Shaping a minibinder to a putative pre-16S rRNA nuclease

How does a small helical protein hold a surface where oily side chains lie among charged ones and exposed backbone? It has to cover the nonpolar parts while supplying a partner for any polar group it takes away from water. That is the problem posed by this site on a putative pre-16S rRNA nuclease from the Parcubacteria group, whose sequence here may be one domain of the protein.

Target sequence: MTDVKILAIDFGQKNIGLAVSNQNETIAFPHSVLTNDRQLLRNLEKIVSTEGVEKIVLGESLYKKNTKNNEQLIQFKQELTQRLNLPIDCEDELLTSEAIRAIKPQTKKHRHDLAAMLILEAYLKRKHN

Starting binder, 82 residues: SKEELLRYLKAFVKYHSRIRKLLKEKGGDEEELAELIDKASFPMQEIYKIYAEDPEAYKLFQEAANKAKSKEELVELFEKEI

This is the structural model for those sequences.
Amino acid sequence: MTDVKILAIDFGQKNIGLAVSNQNETIAFPHSVLTNDRQLLRNLEKIVSTEGVEKIVLGESLYKKNTKNNEQLIQFKQELTQRLNLPIDCEDELLTSEAIRAIKPQTKKHRHDLAAMLILEAYLKRKHN
Amino acid sequence: SKEELLRYLKAFVKYHSRIRKLLKEKGGDEEELAELIDKASFPMQEIYKIYAEDPEAYKLFQEAANKAKSKEELVELFEKEI
């Protein structure tokens, strides 16, 4: 398969933001927001299959070192690796995703999907430079 | 509908462009950024509804997206197809 579709994930304690690239990896789009519950990995498997996802980009914040959120993210990454068997890259675009969530951290689900899109845009820009 | 999707895509792309510009500015206004993110939320909510309710519109969107090199070009290509 010559076309690659990338799924970016903004991991949060309560909500998971998703974004996808087009097949040519030139544009990122917000996709959806999932609840961080016991069905999360099943729902992600369904999306990966339906959208034809071939790579995952996971947002990683340096500010989460040595916290409960960091532990949850590490476990989530391990589960993703076991369940999806896809390449997982981490995007280290500091604070873009965190800045969005920090401005109004207790508000709308759509901030997570926009954050995921911004993570993916940074990844795509870096990949194509 | 296709026309509704186009309208909300135009709105979203406009707000997204402003958000990206602010994120590049040194010392960008956090309150303006929060306002733009809030404004972008509404068209995104409507776009998601259309994706779920109108598979033909979603398919045309995907076809345009796979030809486009930017969100602005995506809007232009999608507009031509409908």
């Amino acid at each position: 398969m010559t076309d690659v579709k990338i799924l970016a994930i903004d991991f949060g304690q309560k909500n998971i933001g998703l974004a996808v690239s087009n097949q040519n990896e030139t544009i990122a789009f917000p996709h959806s927001v999932l609840t961080n519950d016991r069905q999360l990995l099943r729902n992600l498997e369904k999306i990966v299959s339906t959208e034809g996802v071939e790579k995952i980009v996971l947002g990683e914040s340096l500010y989460k070192k040595n916290t409960k959120n960091n532990e949850q993210l590490i476990q989530f990454k391990q589960e993703l690796t076991q369940r999806l068997n896809l390449p997982i890259d981490c995007e280290d675009e500091l604070l873009t995703s965190e800045a969005i969530r920090a401005i109004k951290p207790q508000t709308k689900k759509h901030r997570h999907d926009l954050a995921a899109m911004l993570i993916l845009e940074a990844y795509l820009k870096r990949k194509h430079n | 509908s296709k026309e509704e999707l186009l309208r909300y895509l135009k709105a979203f792309v406009k707000y997204h462009s402003r958000i990206r510009k602010l994120l590049k500015e040194k010392g960008g206004d956090e309150e303006e950024l929060a306002e733009l993110i809030d404004k972008a939320s509404f068209p995104m909510q409507e776009i998601y509804k259309i994706y779920a309710e109108d598979p033909e519109a979603y398919k045309l969107f995907q076809e345009a997206a796979n030809k486009a090199k930017s969100k602005e070009e995506l809007v232009e290509l999608f507009e031509k197809e409908i």

The structures and binding changes described here all come from computation, not from the lab. At the start, the binder's first two helices face the target's helical surface around L114 and M117, while its third and fourth lie by the target's F29 strand and a nearby loop. Each mutant carries one binder substitution and is compared with the running best, initially the starting design.

1. Q: How does F12Q compare with the running best? A: It probably matches it in predicted binding. In helix 1, F12 packs against the target's P30, L114 and M117, whereas the polar glutamine finds no lasting partner. The binder shifts, losing its H16 hydrogen bond to target E121 and further packing on P30, but its I37 and A40 gain backbone hydrogen bonds to target R111. These may offset the losses. F12 stays.

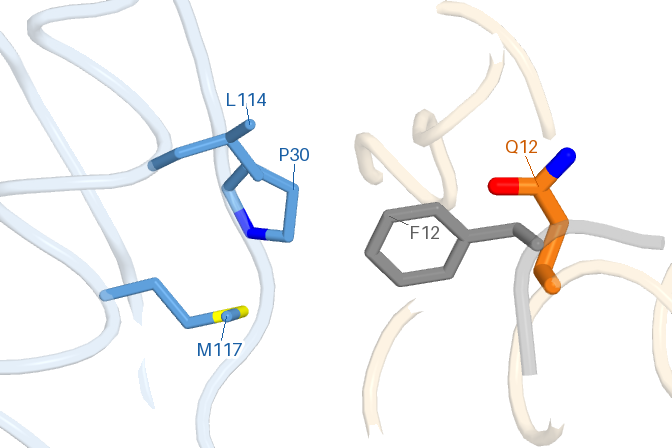
F12Q near target P30, L114 and M117, with the old side chain gray, the new one orange and target residues blue. In every panel, a dashed line is a polar contact in that particular model; the text counts only contacts that most of the models share.

2. Q: Does I37V leave the target bound more firmly? A: No, it is predicted to be held about as firmly. I37, in helix 2, rests against the target's I100 and R111, and the shorter valine lies against target L114 instead. One branched, oily side chain seems able to stand in for another here. The running best is unchanged.

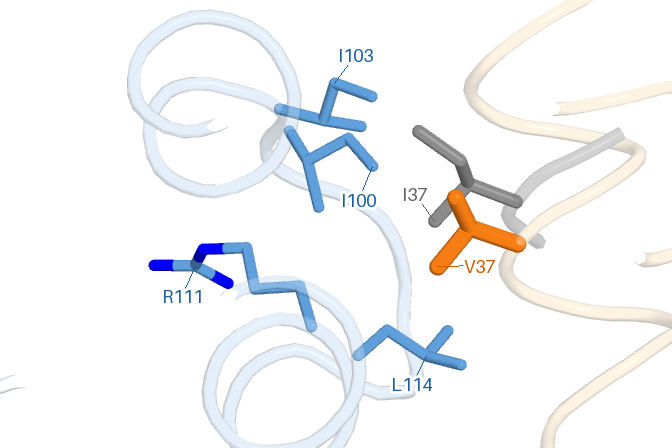
I37V with target I100, I103, R111 and L114.

3. Q: What change in binding does I37Y bring? A: None, or next to none, is predicted. Tyrosine trades the isoleucine's contacts with target I100 and R111 for I103, L114 and L118, and binder Y48 picks up target S32. The ring finds nonpolar company, but apparently on no better terms than isoleucine does. I37 remains.

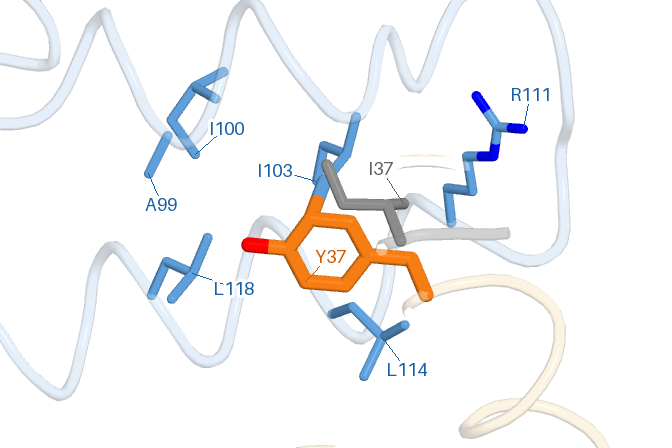
I37Y among target I100, I103, R111, L114 and L118.

4. Q: With Y51F, is binding tightened or loosened? A: Tightened, by the look of the prediction. Neither ring at this helix 2 position has a persistent contact with the target, and binder Y48 even loses its packing on target P30, so the contacts do not explain the gain. Removing the hydroxyl might help the binder's own helices settle together, but that is a guess. Y51F enters the running best.

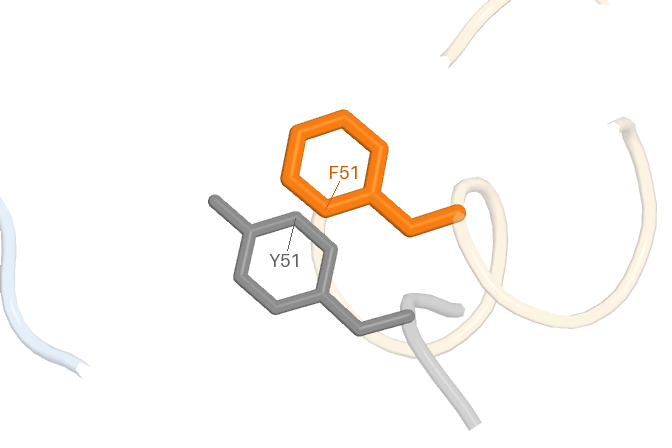
Y51F, with no target residue close enough to be drawn.

5. Q: How does D38E measure up to the running best? A: It is predicted to underperform. From helix 2, D38 forms a hydrogen bond with target H110 and a salt bridge with target R111. Glutamate keeps the bridge but loses the hydrogen bond, while binder Q45 gains packing on H110. The charge is the same, so the extra methylene probably leaves the carboxylate poorly placed to serve both partners. D38 is retained.

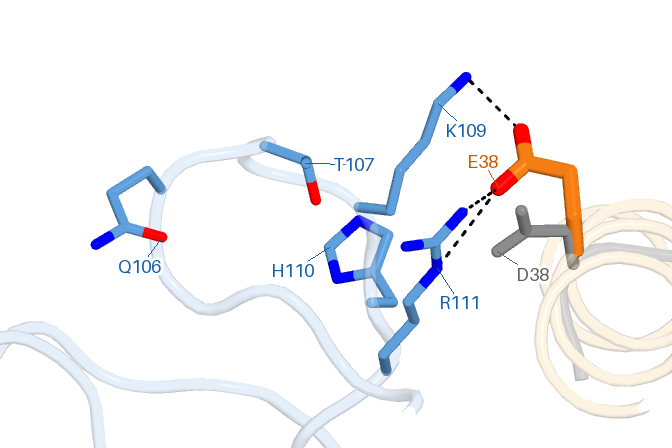
D38E beside target K109, H110 and R111.

6. Q: Is the target held more firmly with S70P? A: No, less firmly, according to the prediction. S70, in the loop before helix 4, only grazes target I27, and proline has no regular contact. Elsewhere, binder F12 loses target F29 and L114, and binder Y48 loses its hydrogen bond to the backbone of target H31. New contacts with target E51 and F29 do not make up the difference. Proline's rigid ring may reshape the loop and disturb the fit further away. Serine stays.

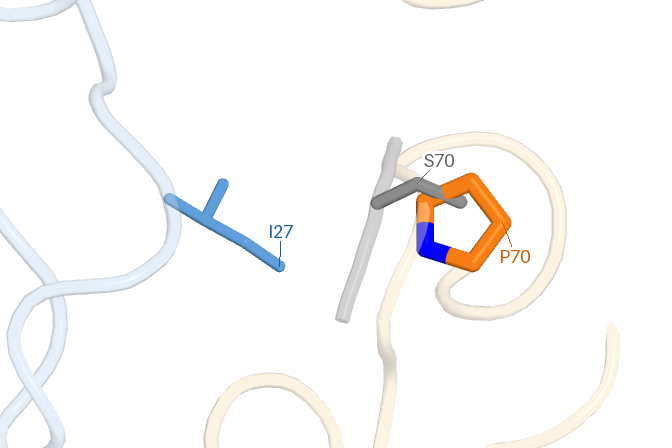
S70P next to target I27.

7. Q: What verdict describes the effect of L9K on binding? A: Decline, and the predicted drop is steep. L9, in helix 1, just brushes target F29, yet with lysine the binder can no longer be placed on the target with confidence. There are thus no dependable new contacts to read. A charge in this oily spot plausibly upsets the binder's core or its approach to F29. Leucine is kept.

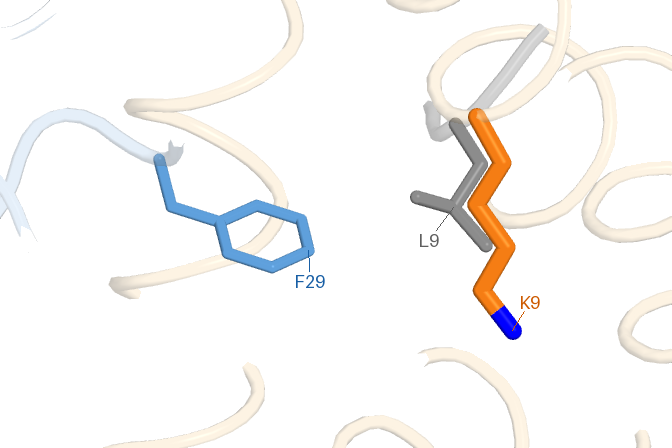
L9K near target F29.

8. Q: Does F61Y tighten or loosen binding? A: It loosens it greatly in the prediction. F61, in helix 3, packs against target F29, while tyrosine hardly reaches it. Binder Y48 regains target P30 but loses its hydrogen bond to the target's H31 backbone. A hydroxyl needs room and a polar partner, and lacking these it may push the ring out of position. F61 remains.

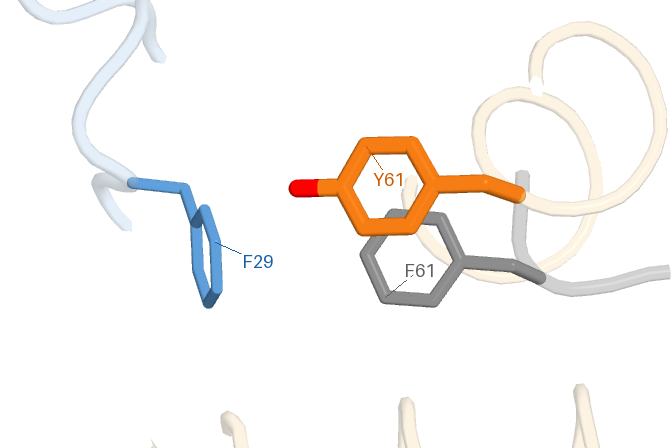
F61Y beside target F29.

9. Q: How does S41Y fare against the running best? A: It is expected to bind less well. Serine and tyrosine at this helix 2 position both sit against target H110, and binder Y48 regains target P30. No lost contact accounts for the result. The large ring adds no new partner and may simply crowd a place where the helix runs close to the target. S41 stays.

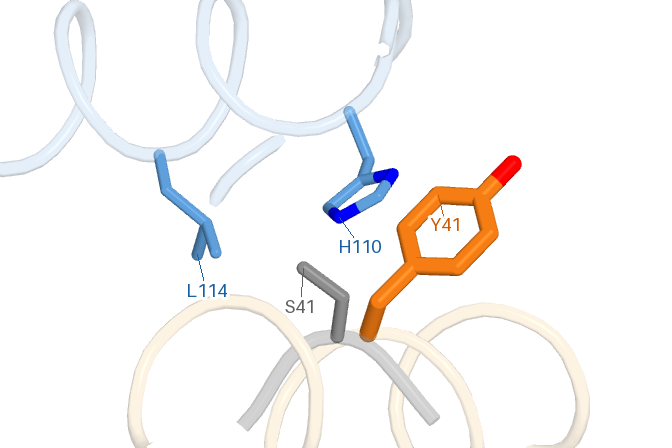
S41Y with target H110 and L114.

10. Q: Does A34G give a firmer hold on the target? A: Yes, a firmer one is predicted. Alanine and glycine alike make only glancing contact from helix 2 with target I103 and R111. Further off, binder A68 gains a backbone hydrogen bond to target N22, and binder Y48 loses its bond to the target's H31 backbone. Glycine usually costs a helix some stability, but dropping the methyl may let this one seat better, though the local contacts do not show it. The running best becomes Y51F+A34G.

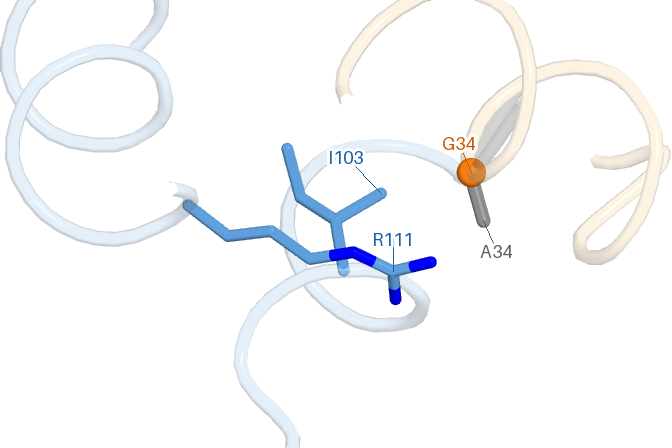
A34G near target I103 and R111.

11. Q: What does I37W do to binding? A: Decline, by a wide predicted margin. In the current design, I37 packs on target R111 and L114. Tryptophan keeps both, reaches target A115 and L118, and donates a hydrogen bond to the target's H110 backbone. However, binder H16 loses its packing on target E121, and the bond from binder A68 to target N22 disappears. Since valine and tyrosine are tolerated in the earlier design, the double ring may be too bulky, winning local contacts at the cost of the overall fit. I37 is kept.

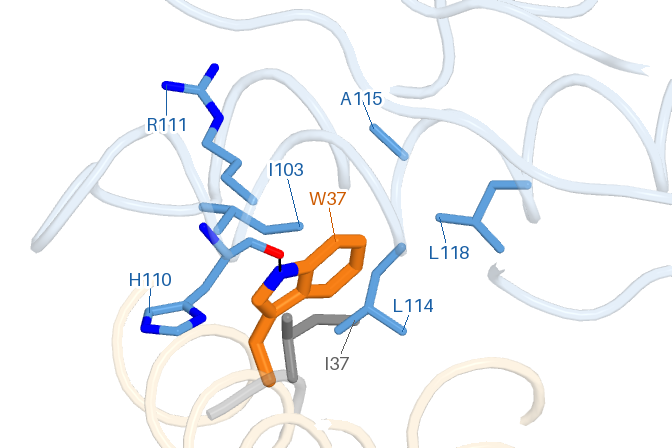
I37W among target H110, R111, L114, A115 and L118.

12. Q: With A65F, is binding tighter or looser? A: Tighter, going by the prediction. A65, in helix 3, offers just a backbone hydrogen bond to target N22. Phenylalanine preserves it and spreads over the target's V20, S21, N22, I27 and F29. The binder's I47, F51 and L74 also come to rest on F29. The ring appears to fill an empty space and complete a nonpolar cluster around that residue. The running best is now Y51F+A34G+A65F.

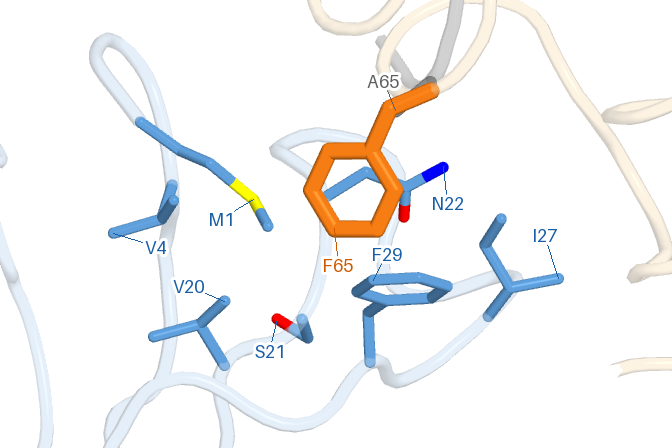
A65F with target V20, S21, N22, I27 and F29.

13. Q: Where does K71L stand relative to the running best? A: About level with it in predicted binding. K71, in helix 4, forms a hydrogen bond to the target's A28 backbone and a salt bridge to target E121. Leucine gives up both and packs on target I27 and M117, while binder S41 gains a hydrogen bond to the target's H110 backbone. The exchange of polar bonds for oily contact seems roughly even. Lysine stays.

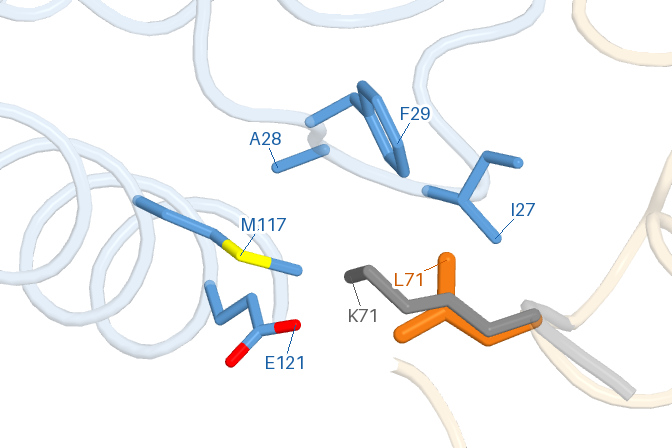
K71L with target I27, A28, M117 and E121.

14. Q: Does N66H bind the target more firmly? A: No, about as firmly, as modelled. This helix 3 residue makes a backbone hydrogen bond to target N24 with either side chain. Histidine adds packing on target Q23, but leaning on a polar loop residue presumably earns little. N66 is retained.

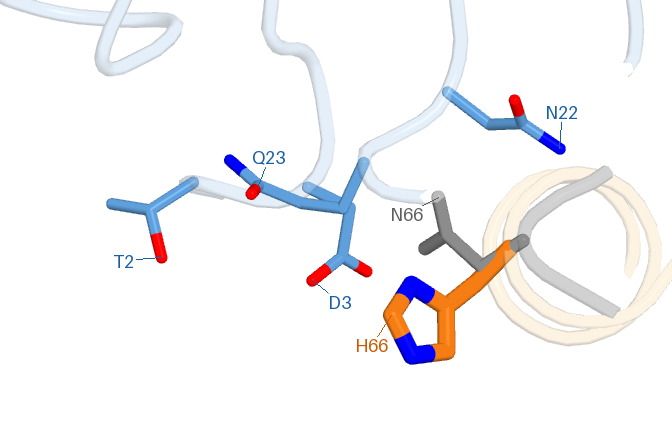
N66H near target N22 and Q23.

15. Q: What is the effect of Q62E on binding? A: None to speak of is predicted. Q62, in helix 3, has no sustained contact with the target. Glutamate touches target M1, at the very start of the chain, but forms no salt bridge, so its new charge probably goes unused. The running best stands.

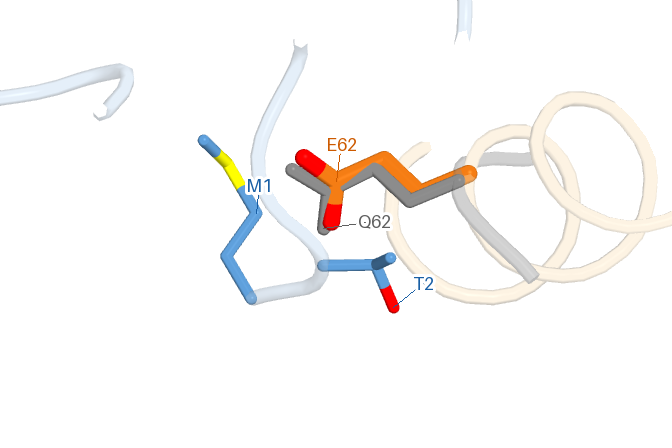
Q62E beside target M1 and T2.

16. Q: Is binding tightened or loosened by L22A? A: Seemingly neither, in the prediction. Leucine and alanine at this helix 1 position both lack a regular target contact. Binder G27 gains a backbone hydrogen bond to target T96, to no evident benefit. The side chain appears to matter little to the interface, and L22 stays.

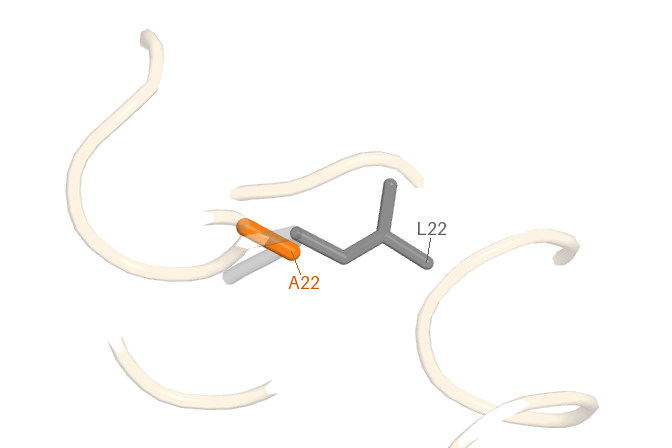
L22A, with no target residue near enough to be drawn.

The best design overall is Y51F+A34G+A65F. It is predicted to bind far better than the starting design, and its interface is modelled with confidence.

Final binder: SKEELLRYLKAFVKYHSRIRKLLKEKGGDEEELGELIDKASFPMQEIYKIFAEDPEAYKLFQEAFNKAKSKEELVELFEKEI

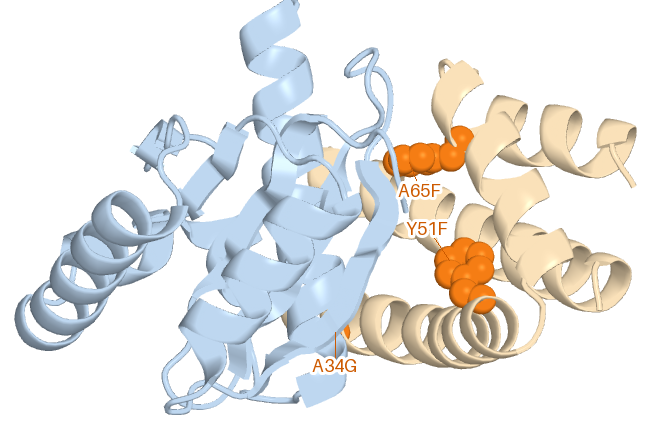
The final complex, with the target pale blue, the binder pale orange and the side chains that differ from the start as orange spheres.

What does this target want from a binder? The predictions favor, above all, a nonpolar enclosure for its F29, built from the binder's L9, F12, M44, I47, F51, F61, F65 and L74. They prefer phenylalanine to alanine at 65, where it also covers the target's V20 and I27, and to tyrosine at 51 and 61. They argue against lysine at 9, although glutamine is tolerated at 12 with a shift in pose.

Along binder helix 2, the predictions favor a close, uncrowded fit: glycine at 34, serine over tyrosine at 41, and at 37 a mostly nonpolar side chain smaller than tryptophan, facing the target's I103 and L114. At 38 they prefer aspartate, which reaches the target's K108, H110 and R111 in the final design, to the longer glutamate.

Polar links surround this packing. Binder H16 and K71 meet target E121, though leucine serves about as well at 71, and binder Y48 meets target D113. The backbone of binder residues 65, 66 and 68 bonds to the target's loop from N22 to T26, and proline at nearby position 70 is best avoided. The changes tried at 22, 62 and 66 make little difference. Overall, the predictions favor added bulk where it fills space beside the target's F29, and restraint where the binder already lies close.